Mutating a minibinder against RecX

The target is the bacterial regulatory protein RecX.

Target sequence: MAREDELHRAKNYAFDLLVCRDYTARQMTRKLASKGFSIEAINTTIDALKRMGYIRDERYARNWVSSRLRNNPRGRSLLKAELLRRGIDKSTVDRVLDEIDESTEYQAALKAARAQVRKHYSKLNKVVARRRLYGFLTRRGFELELVKKVIDEVLEEEEE

Starting minibinder: DEEEEREFFADLSRSRLLAALKINYRQAMQEAPGAGSEAAAEIAEKFKKMEKALREGDPEDPIRQFLDNEALAAQARQ

Predicted complex (target, then binder):
């Protein structure tokens, strides 16, 4: 009876959280632990939520990547760090990141570069702008060959 | 598995079954091609019908009614 009441309360609390947003298994585990549920109740609840499809780390990762690339572009290395911090295992993170096609990644970097040039580099000569943009894009986690192509395109647009 | 689903939902009140519908809707919308797409509109319409049916439906078996609606929603997500 007390255990069944605990499991019932853990499930209800998890549903209250999930109404608002998705959680990774680790994130939900932490929420349940901070609320004081026993390890047995937490493990049982997480396993049930996974079986019913309410928690899936791979879905979370895909949605995270899609949202980031659309709203606040990041390169692969930064996306990886973000997903690992959220408790998703490396093999899942790598699989999800391998799904990003080159066209989507290129457009994300181009969007970030254009915005950065417009806001911060519009008064710089091209040699300085190139150096600044290279630093900016690499800190955002974009790969070097992609960065070089994006910088060339963006700075060529500025000649006109 | 329908038996596992019944057991998972068996102790939920009508209000918690409504919460489960909201979760399913939000997660389905995340997988839809886009907010203005035909798929998104279909998911929204189905959720509205399911929510209404659960609020106004057969008080004798709300769990069965929820499970029937979930099967239809899952098909729509495919």
């Amino acid at each position: 009876m007390a255990r069944e009441d605990e499991l019932h309360r853990a499930k209800n609390y998890a549903f209250d959280l999930l109404v608002c947003r998705d959680y990774t298994a680790r994130q939900m585990t932490r929420k349940l632990a901070s609320k004081g549920f026993s390890i047995e109740a937490i493990n049982t609840t997480i396993d049930a939520l996974k079986r019913m499809g309410y928690i899936r780390d791979e879905r979370y990762a895909r949605n995270w990547v899609s949202s980031r690339l659309r709203n606040n572009p990041r390169g692969r290395s930064l996306l990886k760090a973000e997903l690992l911090r959220r408790g998703i295992d490396k093999s899942t993170v790598d699989r999800v990141l391998d799904e990003i096609d080159e066209s989507t990644e290129y457009q994300a970097a181009l969007k970030a570069a254009r915005a950065q040039v417009r806001k911060h580099y519009s008064k710089l000569n091209k040699v300085v702008a190139r150096r600044r943009l290279y630093g900016f894009l690499t800190r955002r986690g974009f790969e070097l060959e992609l960065v070089k192509k994006v910088i060339d395109e963006v700075l060529e647009e500025e000649e006109e | 598995d329908e038996e596992e689903e019944r057991e998972f939902f068996a102790d939920l009140s009508r209000s918690r079954l409504l919460a489960a519908l909201k979760i399913n809707y939000r997660q389905a919308m995340q997988e839809a091609p886009g907010a203005g797409s035909e798929a998104a509109a279909e998911i929204a319409e189905k959720f509205k019908k399911m929510e209404k049916a659960l609020r106004e439906g057969d008080p004798e078996d709300p769990i069965r009614q929820f499970l029937d609606n979930e099967a239809l929603a899952a098909q729509a997500r495919q």

Every structure and binding effect described here is inferred by computation, and none is measured.

Does F9W in the binder weaken binding? Yes, it is predicted to. F9, in the first helix, rests against the target's Y54. With tryptophan there, the complex cannot be modelled reliably, so poor fit of the larger ring is only a guess. The starting design remains the running best.

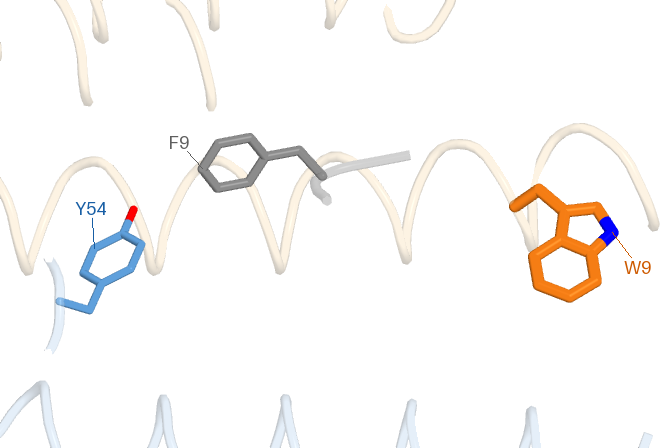
F9W overlaid on the earlier pose near target Y54, with the old side chain gray, the new one orange and target residues blue. These views use one predicted model apiece and draw its polar contacts as dashes; the description keeps to bonds found in a majority of the models.

Might the R26I variant be expected to bind more poorly? Yes, far more poorly. From the second helix, R26 hydrogen-bonds to the backbone of target L18, V19 and R21 and forms a salt bridge with D22. Isoleucine can do neither, which probably explains why this candidate finds no convincing placement. It is dropped.

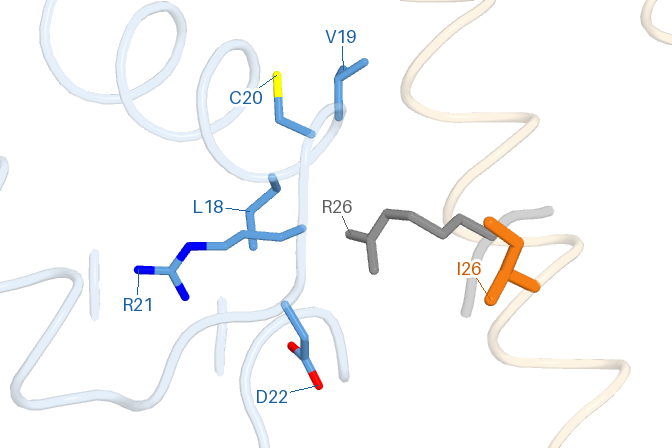
R26I beside target L18, V19, C20, R21 and D22.

So if I introduce F8Y, R26L and E31Y together, does predicted binding go down? Yes, it drops sharply, and all three are discarded. The binder's F8 nestles among target K11, F15, A48, M52 and Y54, while its E31 pairs with target R56. The new arrangement is uncertain. Losing R26 again is a plausible cause, but the effects cannot be separated.

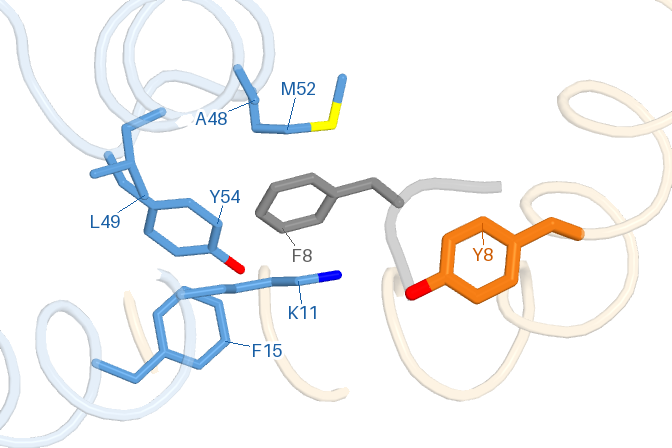
F8Y overlaid on the earlier pose, among target K11, F15, A48, M52 and Y54.

Does Q65V weaken binding? No, it is predicted to strengthen it, and this candidate becomes the running best. Neither glutamine nor valine at this position in the fourth helix keeps steady contact with RecX, so the contacts do not explain the gain.

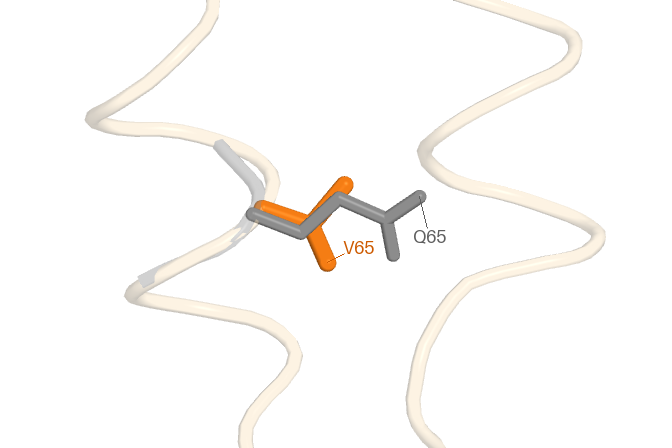
Q65V, with no target residue close enough to draw.

Might a variant with A19K, I23V and R77A bind more poorly? Yes, much poorer binding is expected, and the set is rejected. In the running best, A19 grazes target V19, I23 sits against target F15, L18, V19 and Y54, and R77 hydrogen-bonds with target M52 and R56. Without a dependable model of the variant, no single mutation can be blamed.

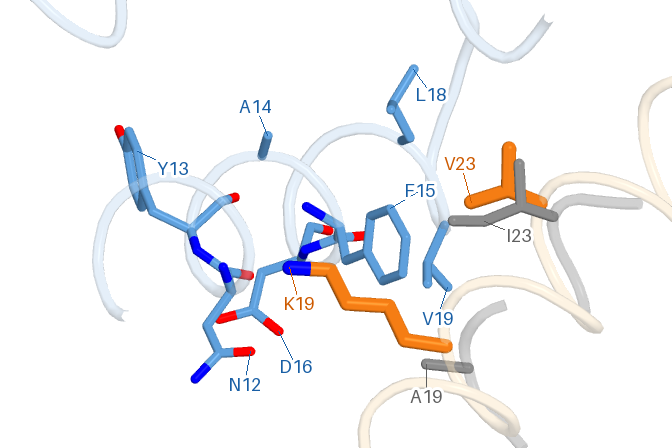
I23V and A19K overlaid on the earlier pose, near target F15, D16, L18 and V19.

If I introduce A19K alone, does binding go down? Yes, the prediction falls steeply, so alanine stays. A long, charged side chain replaces a small one that only brushes target V19. It may be hard to accommodate in this design, but the modelled complex is too uncertain to show why.

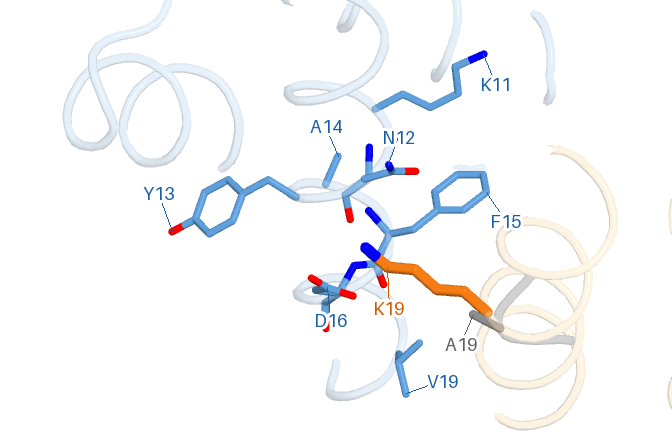
A19K overlaid on the earlier pose, near target N12, F15, D16 and V19.

Does N24M weaken binding? Yes, the predicted loss is large. N24, in the second helix, both lies against target Y54 and hydrogen-bonds to it. Methionine lacks the polar amide, which may be why the binder no longer settles into a clear position. Asparagine is kept.

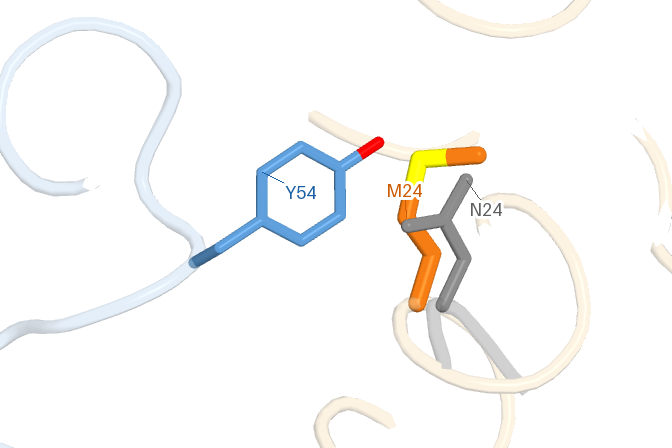
N24M beside target Y54.

Might F9W be expected to bind more poorly now that Q65V is present? Yes, poorer binding is expected again. This time tryptophan is modelled against target F15 and Y54, just as phenylalanine is. However, the binder's E4 loses touch with target M52, and its D11 stops resting on target H8. The extra bulk may disturb neighboring contacts, and F9 stays.

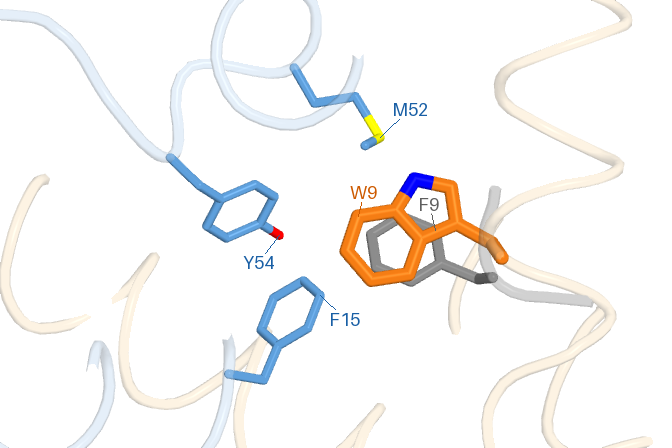
F9W with target F15, M52 and Y54.

So if I introduce A76E, does predicted binding go down? Yes, by a lot, and the mutation is left behind. A76, in the fourth helix, has no lasting contact with RecX, and the glutamate variant cannot be placed with confidence. The contacts offer no explanation.

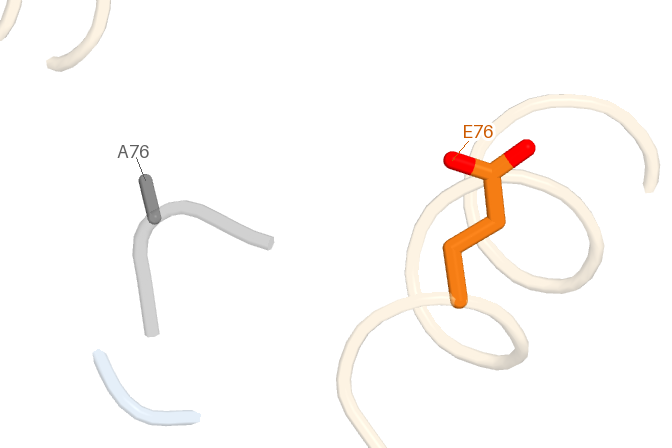
A76E overlaid on the earlier pose, with no target residue close enough to draw.

Does L12F weaken binding? No, the calculation says it strengthens it. Both side chains reach from the loop after the first helix to target K11 and F15. A broad aromatic ring plausibly covers the lysine's hydrocarbon stem and the neighboring phenylalanine better. The binder's Q30 also gains a hydrogen bond to target D22. L12F joins Q65V in the running best.

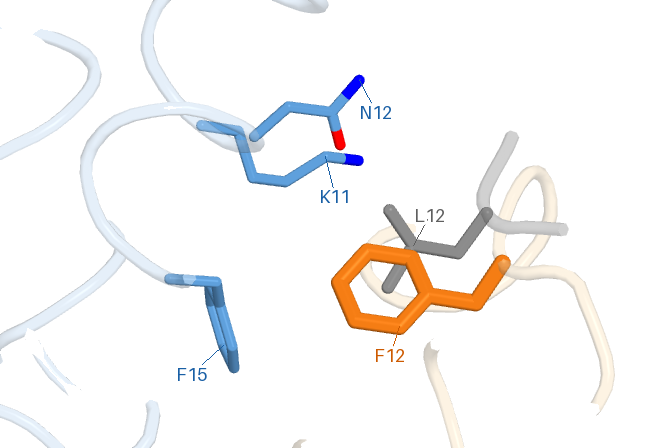
L12F against target K11, N12 and F15.

Might the combination of A19K, Q30V and P33R bind more poorly? Yes, it should bind much more poorly, and it is set aside. The new K19 forms a salt bridge with target D16, but V30 gives up glutamine's hydrogen bonds to target D22 and N63, and R33 brings a positive charge near target R70. The binder shifts, and its R26 loses the salt bridge to D22 and the hydrogen bond to the V19 backbone. These costs may outweigh the new charge pair, though none is isolated.

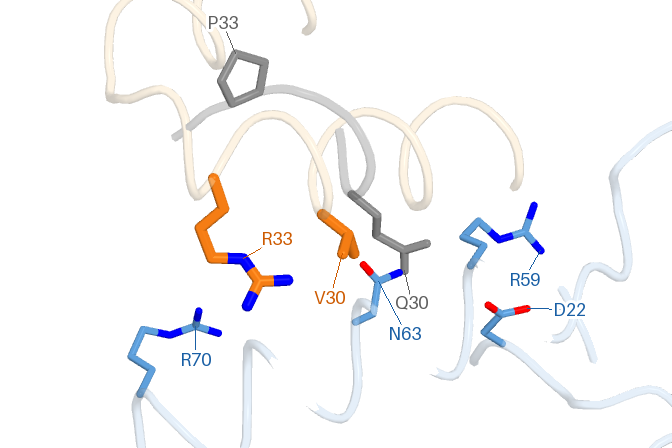
Q30V and P33R with target D22, R59, N63 and R70.

If I introduce F8S, does binding go down? Yes, the computed drop is large, so F8 remains. Its ring fills the space among target K11, F15, A48 and M52, whereas serine merely skims M52. The binder's F12 now reaches M52, but its E4 and E5 lose that contact, and E4 loses its salt bridge to target R51. This hollow seems to need a large hydrophobic occupant.

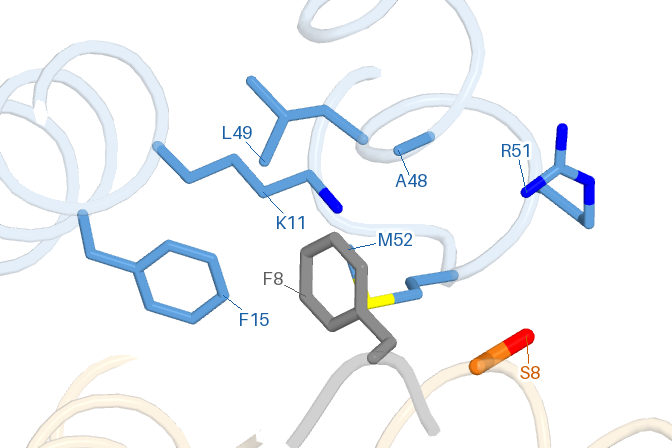
F8S among target K11, F15, A48, R51 and M52.

Does R26M weaken binding? Yes, it is predicted to, and arginine is retained. Methionine leans on target V19 but cannot replace the backbone hydrogen bonds or the salt bridge to target D22. The binder's Q27 and Q30 also let go of D22. As with isoleucine, a nonpolar side chain appears ill suited to this cluster of hydrogen-bond acceptors.

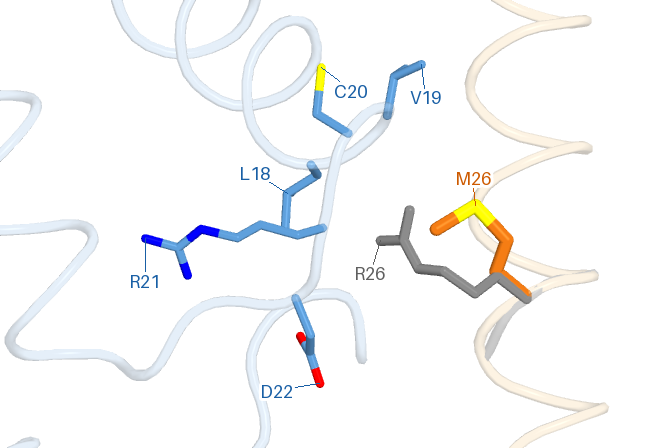
R26M beside target L18, V19, C20, R21 and D22.

Might a variant with E5S, A19K and I23V be expected to bind more poorly? No, it should bind better, and all three enter the running best. S5 keeps only a light touch on target M52. K19 lies along target V19 and forms a salt bridge with D16, while the smaller V23 retains isoleucine's hydrophobic partners. The binder's Q27 gains contact with target Y54, and its E31 takes over from Q30 in hydrogen-bonding to target N63. Every earlier candidate with A19K fared badly, so the surrounding sequence seems to matter, and no single mutation can take the credit.

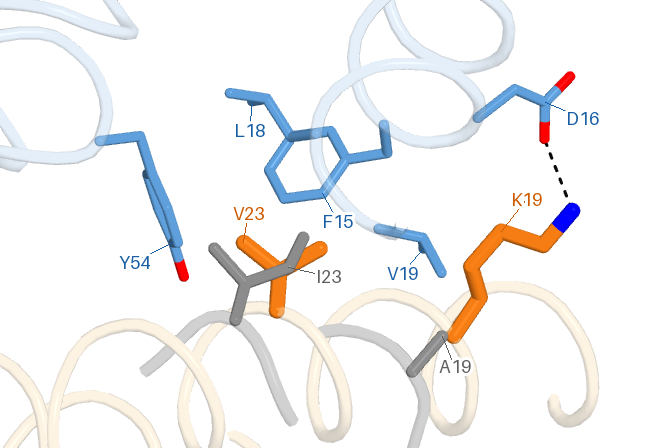
I23V and A19K against target F15, D16, L18, V19 and Y54.

So if I introduce E7R, does predicted binding go down? Yes, it plunges, and E7 stays. This first-helix glutamate has no persistent partner on RecX, yet reversing its charge leaves the binder's placement unresolved. Direct contacts do not account for the result.

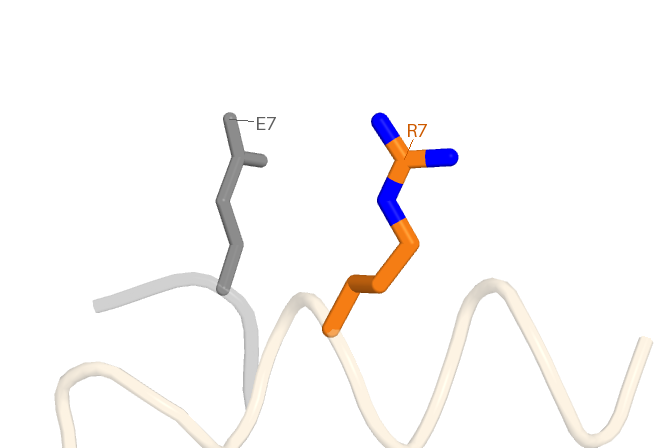
E7R overlaid on the earlier pose, with no target residue close enough to draw.

Does N24F weaken binding? Yes, severely in the model, so it is not kept. Phenylalanine loses the hydrogen bond to target Y54 and hardly meets its ring. The binder's R77 also loses a hydrogen bond to the target G53 backbone, and new contacts with target R56 and R59 apparently do not compensate. Together with N24M, this suggests that a compact polar side chain suits the position.

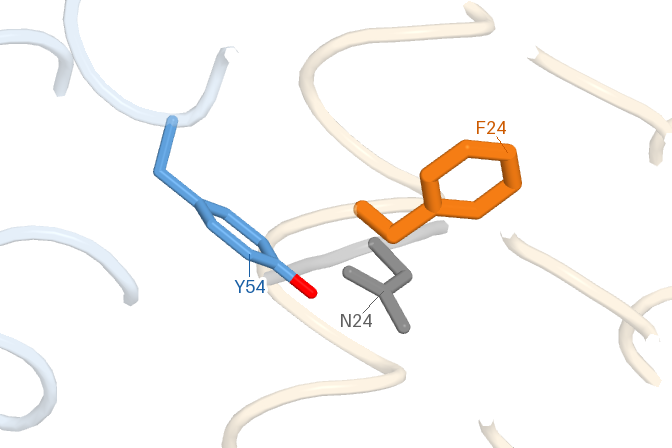
N24F beside target Y54.

Might the E70L variant bind more poorly? Yes, far poorer binding is expected, and glutamate stays. E70 reaches from the fourth helix to lie against target Y54. Leucine might seem a natural partner for an aromatic ring, but the variant yields no trustworthy complex, and the reason is unclear.

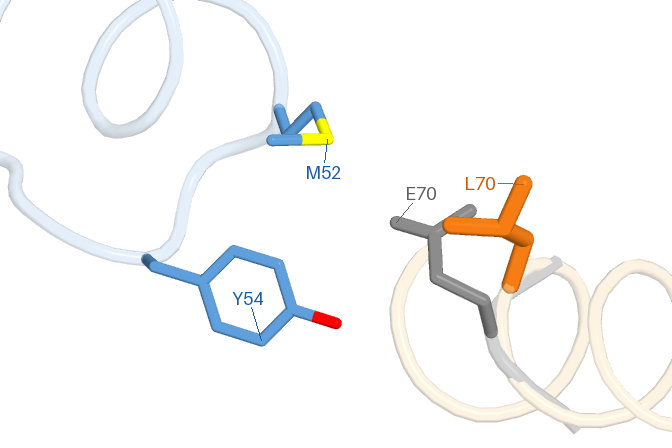
E70L overlaid on the earlier pose, near target M52 and Y54.

The best design overall carries E5S, L12F, A19K, I23V and Q65V. It is predicted to bind far better than the starting design, and its interface is modelled with confidence.

Final minibinder: DEEESREFFADFSRSRLLKALKVNYRQAMQEAPGAGSEAAAEIAEKFKKMEKALREGDPEDPIRVFLDNEALAAQARQ

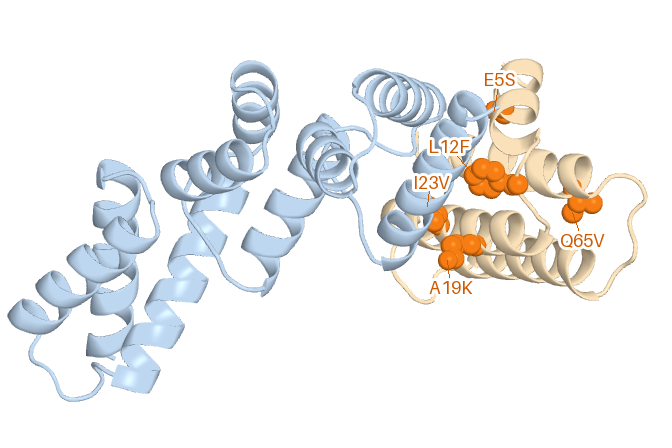
The final complex, with the target pale blue, the binder pale orange and the side chains that differ from the start shown as orange spheres.

The predictions favor a binder that covers the RecX patch around F15, M52 and Y54 with well-fitted hydrophobic side chains. That means phenylalanine at binder positions 8, 9 and 12, and a branched residue such as valine at 23. Serine at 8 and tryptophan at 9 both fare worse.

Around that patch, they favor specific polar partners: arginine at binder position 26 for target D22 and the nearby backbone, and asparagine at 24 for target Y54. The binder's Q27 and Q30 also hold D22, while its E4, D11 and R16 pair with target R51, K11 and D16. Lysine at 19 adds another link to D16, but comes out ahead only alongside S5 and V23 in a design already carrying F12 and V65.

The models argue against hydrophobic replacements at binder positions 24, 26 and 70. They also warn against treating positions without steady target contacts as free to change, since valine is favored at 65, while arginine at 7 and glutamate at 76 bring large predicted losses.